Scientist: The target is the ribonuclease P protein subunit p25-like protein from Neoptera, and the starting design is a 63-residue minibinder.

Target: MENYRKGKNVEEEITKERIPIPGLPDDFIWMQVNGGSKIRNLLDVALKGFVEKGVIVWTGSGTAISKTISCAEILKRKHKAHQITKICYRKFEEYWEPLLPELDELVVVRDEPIIHILLSKNLLNTQEPGYQAPGAIDPSFKVQYDKQASSSRNPNNKNRNKPYTSKAPGQRSQPLQSQKNSQTQSQQ

Starting design: SREKKEEGKREEKDFYREYTDTLEAGGPGNEDAFRELLGLVVEFQEWLREFFTENEDVVTNNF

Predicted complex (target, then binder):
């Protein structure tokens, strides 16, 4: 923006009523995740509420989306849950202040991405877009997919570095992150 | 355990970069872009599940 300086940002409020998940009860636990939020503090609240209510929604926007997913995955390690994931947007206004007196203020309107993750102990509509069945780690689930690979000969249809080609931390297979040039590489 | 937490944070950043790149390529209201975003979320979830399995102390110490 030549002749302009970045001013304030104005974000549309995320409200409980605008969560695009059908069939939500009126009193579900709503966890909002921000960039500065501490996962431990969020999970202390969420775990207690989920035991009591059985229904929780995690909501995060922008840079907090990955943390939101992490919180949901940690909760699912403690409690089996059905999941519905929705992705939507909210209005985000960027104000630009003129550096010249003859220029007017500019407002750039853009969309900020939002994720909503519903976790429920109770059965959900399995046909709902974004539905995921319970079972964070299910060996039978993995075996089932491995058997199908033999019919297509080359089970790796997309021959590229995939986000999850790396194994868990501490294995030789390196994820995209580099930890401290660690001894993990020499372990194998 | 701080090293394991930093590894998780780096993977979060990598996922978010890929997520935003996919979003910008498709834009709001693009059905194919939303489907790809859901795919990226699932892949990140699978990584997290394996990460937390291999690093049980990170999960336990955060509760």
């Amino acid at each position: 923006m030549e002749n302009y300086r970045k001013g304030k940002n104005v974000e549309e409020e995320i409200t409980k009523e605008r969560i695009p998940i059908p069939g939500l009860p009126d009193d579900f636990i709503w966890m909002q995740v921000n960039g500065g939020s501490k996962i431990r503090n969020l999970l202390d609240v969420a775990l207690k509420g989920f035991v009591e209510k059985g229904v929780i929604v995690w909501t995060g926007s922008g840079t907090a989306i990955s943390k939101t997913i992490s919180c949901a995955e940690i909760l699912k390690r403690k409690h089996k849950a059905h999941q519905i994931t929705k992705i939507c947007y909210r209005k985000f206004e960027e104000y630009w202040e003129p550096l010249l007196p003859e220029l007017d203020e500019l407002v750039v309107v853009r969309d900020e991405p939002i994720i909503h993750i519903l976790l429920s102990k109770n059965l959900l509509n399995t046909q709902e877009p974004g539905y995921q069945a319970p079972g964070a780690i299910d060996p039978s689930f993995k075996v089932q997919y491995d058997k199908q690979a033999s019919s297509s000969r080359n089970p790796n249809n997309k021959n590229r570095n995939k986000p999850y080609t790396s194994k868990a931390p501490g294995q030789r297979s390196q994820p995209l992150q580099s930890q401290k040039n660690s001894q993990t590489q020499s372990q194998q | 355990s701080r090293e394991k937490k930093e590894e998780g944070k780096r993977e979060e950043k990598d996922f978010y970069r890929e997520y935003t790149d996919t979003l910008e390529a498709g834009g709001p209201g693009n059905e194919d872009a939303f489907r790809e975003l859901l795919g990226l979320v699932v892949e990140f979830q699978e990584w997290l599940r394996e990460f937390f399995t291999e690093n049980e102390d990170v999960v336990t110490n955060n509760f």

How does the binder sit?

Colleague: All the structures and binding effects here are predictions, not measurements. Two binder helices lie against the target. In the first, Phe15, Tyr16 and Tyr19 cover the region around target Thr63, Ile65 and Ser66. The second runs from target Ile87, on a strand, past Ile69 to Glu73 and Arg77, on a helix.

Scientist: What happens to binding in the Arg49Pro variant?

Colleague: It likely falls sharply, so the start remains the incumbent. Binder Arg49, in the second helix, forms a salt bridge with target Glu73, though it also lies near the like-charged Lys76. With proline, the binder cannot be placed reliably. Proline removes the charge and a backbone hydrogen-bond donor, so it may distort the helix too.

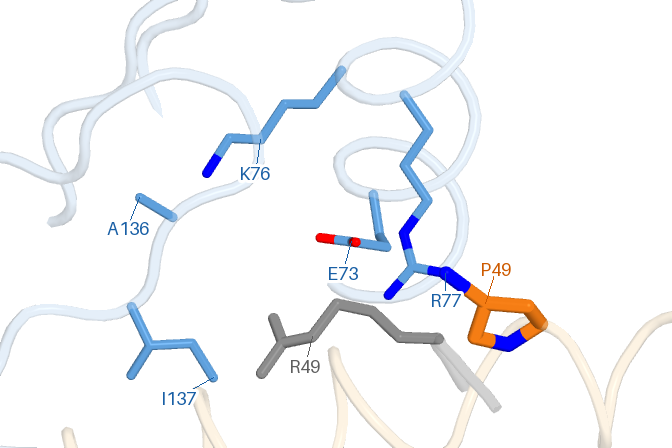
Arg49Pro, with the old side chain gray, the new one orange, and target residues including Glu73 and Lys76 blue. These views use one predicted model apiece and draw its polar contacts as dashes; the discussion ignores those that don't recur across predictions.

Scientist: Is Gln45Tyr/Arg49Tyr likely to hurt the interaction?

Colleague: Yes, it likely hurts badly, and the incumbent stays. Binder Gln45 hydrogen-bonds to target Glu73, Gln83 and Gln132, a helical turn from that salt bridge. The variant has no dependable bound arrangement. Bulky rings may suit this polar patch poorly, but neither edit can be blamed alone.

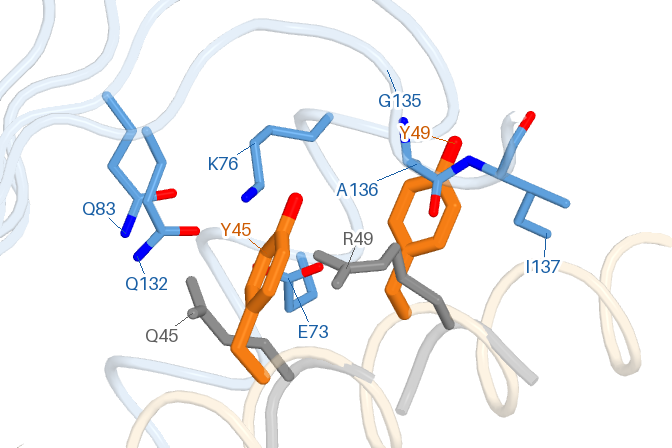
Gln45Tyr/Arg49Tyr, with target Glu73, Gln83 and Gln132.

Scientist: Is Phe34Ile/Leu37Ala expected to enhance or reduce affinity?

Colleague: It is expected to enhance it greatly, and becomes the incumbent. In the binder's second helix, Phe34 rests on target Ile87 and Tyr89, whereas isoleucine meets only Ile87. Binder Leu37 also presses on target Ile87, which alanine merely grazes. The binder shifts, losing some contacts while its Phe63 reaches target Ile39. Less bulk may let it settle better, though the trial doesn't separate the edits.

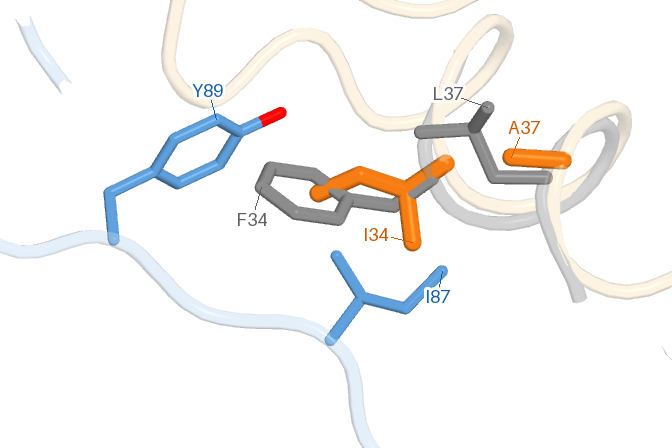
Phe34Ile/Leu37Ala, with target Ile87 and Tyr89.

Scientist: What does Glu12Arg/Pro28Val do to binding?

Colleague: Binding likely stays put, so neither edit is kept. At position 12 in the binder's first helix, arginine retains glutamate's contact with target Ser66 and adds a backbone hydrogen bond to it. In the binder's loop, Pro28 touches target Asp111, and valine reaches Tyr89 as well. The added contacts bring no evident net benefit.

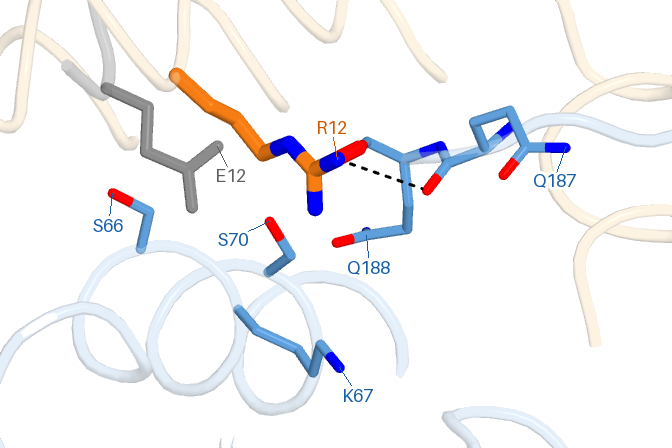
Glu12Arg, with target Ser66, Lys67 and Ser70.

Scientist: Would Glu6Thr/Phe63Pro harm the interaction?

Colleague: Yes, it likely would, and the incumbent stands. Binder position 6 has no lasting target contact with either residue. The binder's terminal Phe63 lies against target Ile39, Leu43 and Ile74, while proline finds no stable partner and the binder sits differently. Losing that hydrophobic contact is a plausible cause, but the edit isn't tested alone.

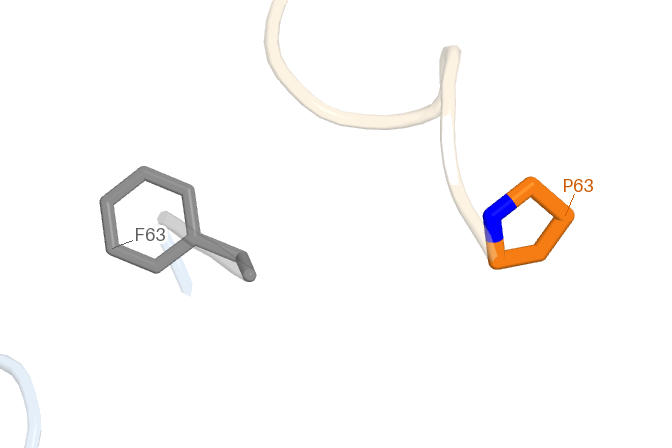
Phe63Pro in the binder.

Scientist: Should Ala37Thr raise or lower affinity?

Colleague: It is expected to lower it greatly, so alanine stays. Threonine presses against target Ile87, which alanine only brushes. The binder shifts: its Tyr19 and Leu23 gain contacts, but its Glu12 and Phe15 leave target Ser66, and Phe15 also leaves target Ile69. I infer that there is little room here. Threonine's branched side chain is also less suited to a helix.

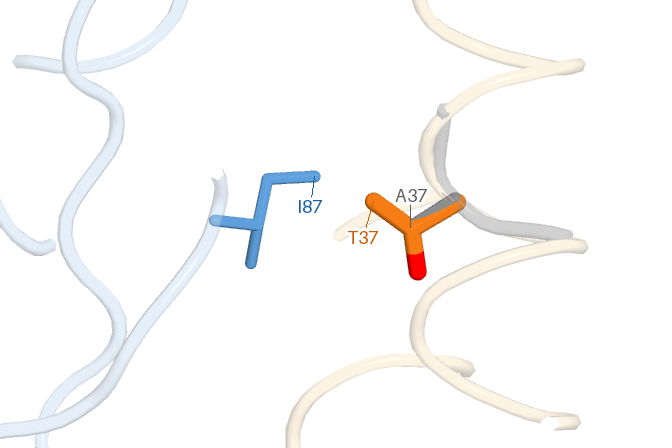
Ala37Thr, with target Ile87.

Scientist: What happens to binding with Tyr19Phe?

Colleague: It likely goes up, making this the incumbent. Tyr19, in the binder's first helix, sits on target Ile65 and Ile87. Phenylalanine keeps both and adds target Pro113, while binder Tyr16 gains a hydrogen bond to the backbone of target Gly62. This nonpolar patch probably prefers a ring without a hydroxyl, which is costly to bury unpaired.

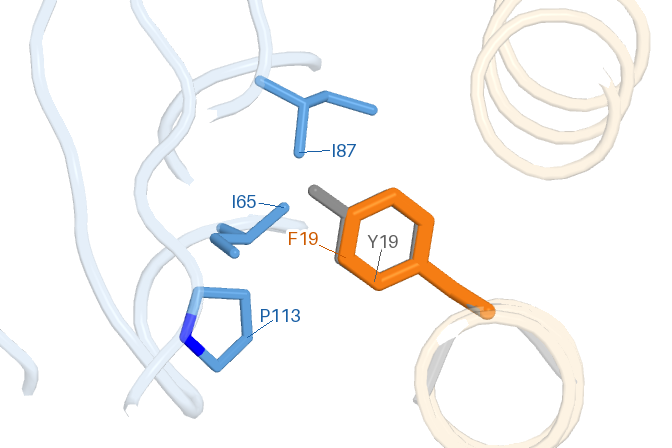
Tyr19Phe, with target Ile65, Ile87 and Pro113.

Scientist: Is Tyr16His likely to weaken the interaction?

Colleague: No, it probably stays the same, and tyrosine is retained. Binder Tyr16 lies on the target loop at Gly62 and Thr63, hydrogen-bonding to their backbone. Histidine keeps only the packing against Thr63. Binder Glu12 gains a hydrogen bond to target Ser66, which may offset the loss.

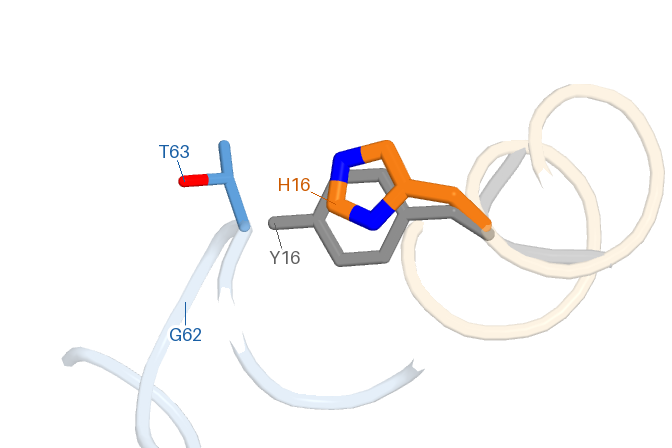
Tyr16His, with target Gly62 and Thr63.

Scientist: Is Glu12Thr/Glu46Trp expected to be affinity-enhancing or affinity-reducing?

Colleague: It is expected to be neither, so the incumbent holds. Threonine at binder position 12 loses glutamate's hydrogen bond to target Ser70 and scarcely reaches Ser66. In the binder's second helix, Trp46 rests on target Ile137, which glutamate only skims. A gain and a loss may cancel, or both may matter little.

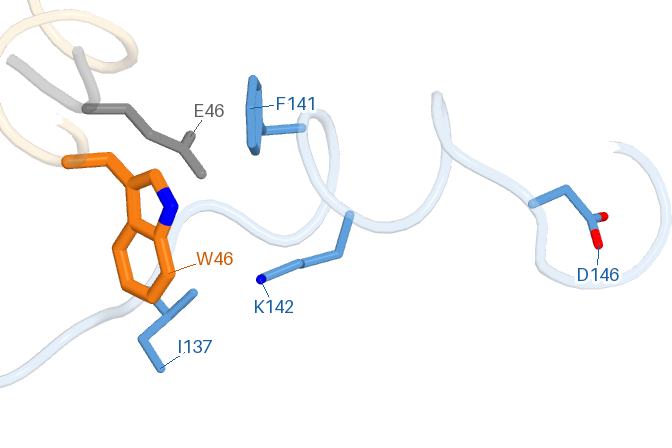
Glu46Trp, with target Ile137 and Phe141.

Scientist: How does binding respond to Thr53Ile?

Colleague: It likely goes up, and the edit is carried forward. Thr53, in the binder's second helix, hydrogen-bonds to target Arg77, which isoleucine hardly touches. As the binder shifts, its Phe52 gains packing with target Glu73 and a backbone hydrogen bond to Arg77, and its Glu56 meets target Ile74. Binder Phe63 leaves target Leu43 and Ile74. The benefit may come from this resettling, since isoleucine itself makes so little contact.

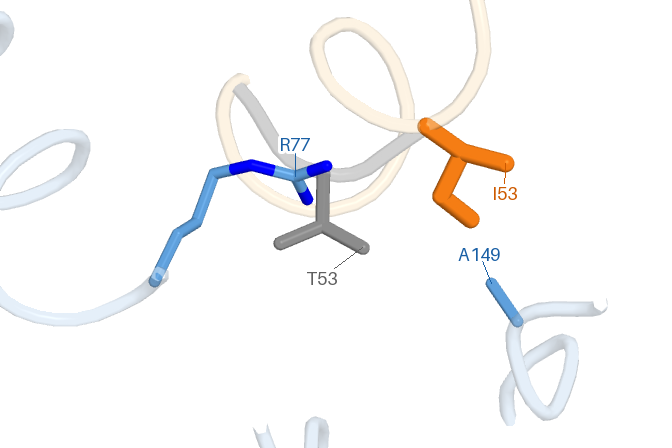
Thr53Ile, with target Arg77 and Ala149.

Scientist: Is Glu12Ala likely to hurt?

Colleague: Yes, it likely weakens binding, so glutamate stays. Alanine trades packing against target Ser66 for a backbone hydrogen bond. Farther away, binder Glu56 leaves target Ile74, and binder Phe63 loses a backbone hydrogen bond with target Ile39. Arginine and threonine are tolerated here in paired edits on earlier incumbents, so the shift may matter more than the lost charge.

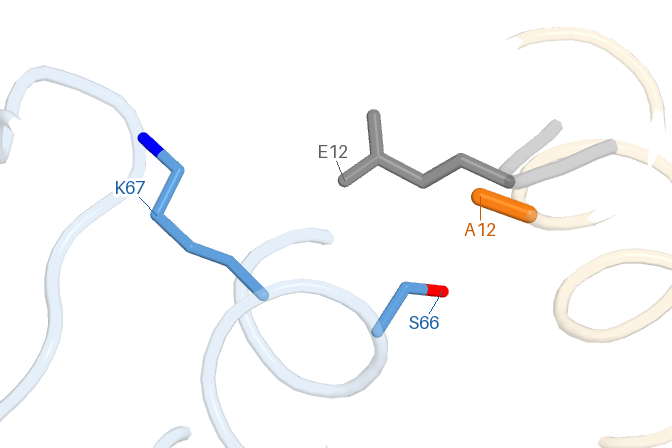
Glu12Ala, with target Ser66 and Lys67.

Scientist: Would you expect Leu38Arg to enhance affinity or reduce it?

Colleague: Neither is predicted, and the incumbent is unchanged. Leu38, in the binder's second helix, lies across target Thr85 and Ile87. Arginine keeps both and extends to target Gly130. Its long carbon stem can probably stand in for leucine.

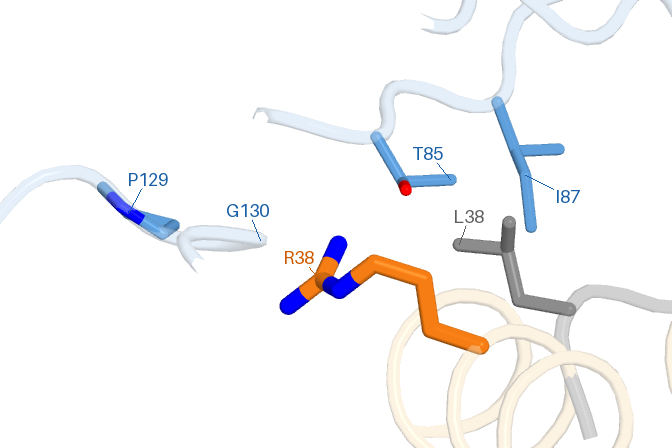
Leu38Arg, with target Thr85, Ile87 and Gly130.

Scientist: What happens to binding in the Phe52Leu variant?

Colleague: It likely stays put, so phenylalanine remains. Binder Phe52 spans target Ser70, Glu73, Ile74 and Arg77. Leucine gives up only Ser70 and preserves the backbone hydrogen bond to Arg77, while binder Thr60 picks up contacts with target Arg40. An aromatic ring seems dispensable here.

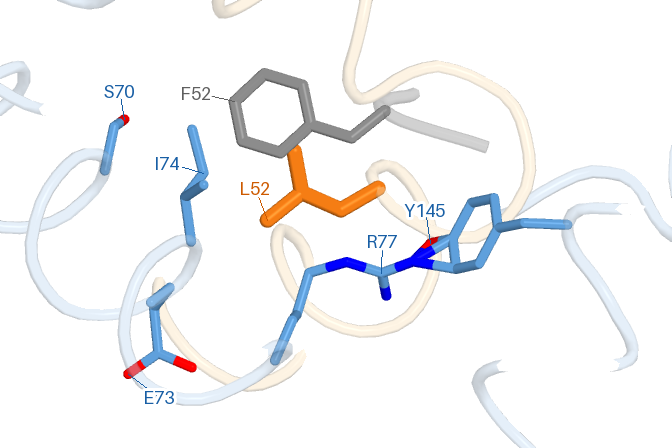
Phe52Leu, with target Ser70, Glu73, Ile74 and Arg77.

Scientist: Is Arg35His/Glu56Asp likely to harm the interaction?

Colleague: Yes, it likely does, and both second-helix edits are dropped. Binder Arg35 has no persistent contact, and histidine just grazes target Leu176. Binder Glu56 touches target Ile74 and forms salt bridges with Arg77 and Lys78, but aspartate keeps only the Arg77 bridge. Binder Phe52 and Phe63 lose contacts too. Aspartate's shorter reach may be responsible, though the trial doesn't isolate it.

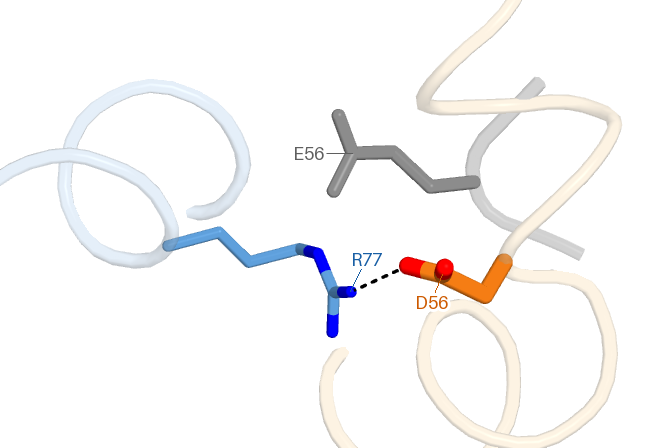
Glu56Asp, with target Arg77.

Scientist: Is Leu23Met/Ala37Phe expected to raise or lower affinity?

Colleague: It is expected to lower it sharply, so the incumbent stays. Methionine, in the binder's first helix, keeps leucine's contact with target Pro113. Binder Phe37 leans on target Ile87, which alanine only brushes, and binder Phe19 loses its hold there despite gains elsewhere along the first helix. That fits crowding at binder position 37, although methionine may contribute.

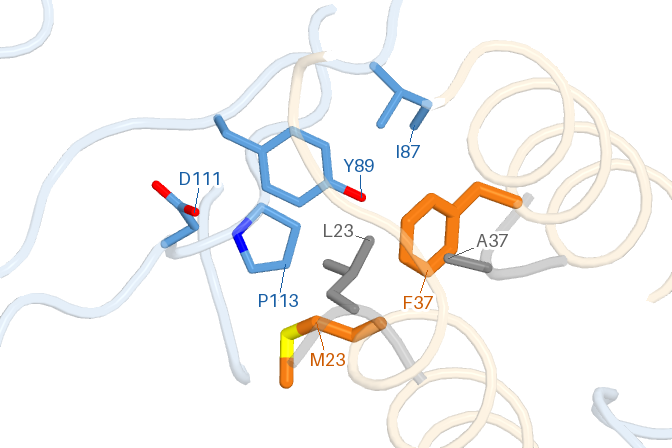
Leu23Met/Ala37Phe, with target Ile87, Tyr89 and Pro113.

Scientist: Which design is best overall?

Colleague: The one carrying Tyr19Phe/Phe34Ile/Leu37Ala/Thr53Ile. It is predicted to bind far better than the start, and its interface is modelled with confidence.

Final design: SREKKEEGKREEKDFYREFTDTLEAGGPGNEDAIREALGLVVEFQEWLREFFIENEDVVTNNF

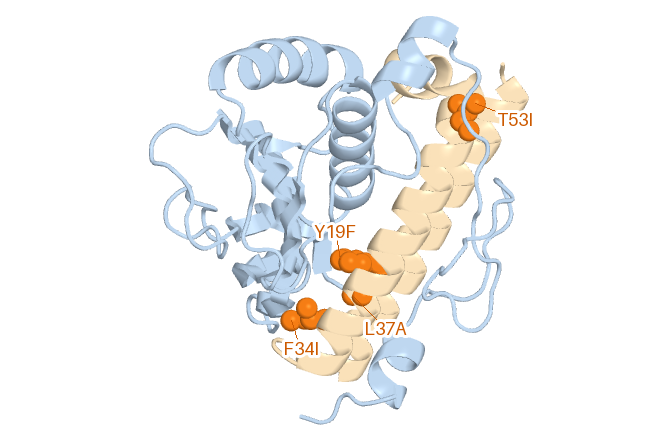
The final complex, with the target pale blue, the binder pale orange, and side chains that differ from the start as orange spheres.

Scientist: What does this target want from a binder?

Colleague: The predictions favor hydrophobic cover over target Ile65, Ile69, Ile87 and Pro113, with phenylalanine preferred to tyrosine at binder position 19. Binder Phe15, Val41 and Phe44 share that surface, though no trial edits them. Binder position 37 does best small, with alanine there and Ile34 nearby.

Along the target's charged helix, they favor binder Gln45 and Arg49 facing target Glu73, and binder Glu56 reaching target Arg77 and Lys78. On the binder, isoleucine beats threonine at 53, while positions 16, 38 and 52 tolerate histidine, arginine and leucine respectively.

They disfavor proline at binder position 49, paired tyrosines at 45 and 49, added bulk at 37 and alanine at 12. Less certainly, because each comes with another edit, they disfavor aspartate at 56 and proline at 63. An added contact alone is no sign of better predicted binding, since the rest of the binder can move in response.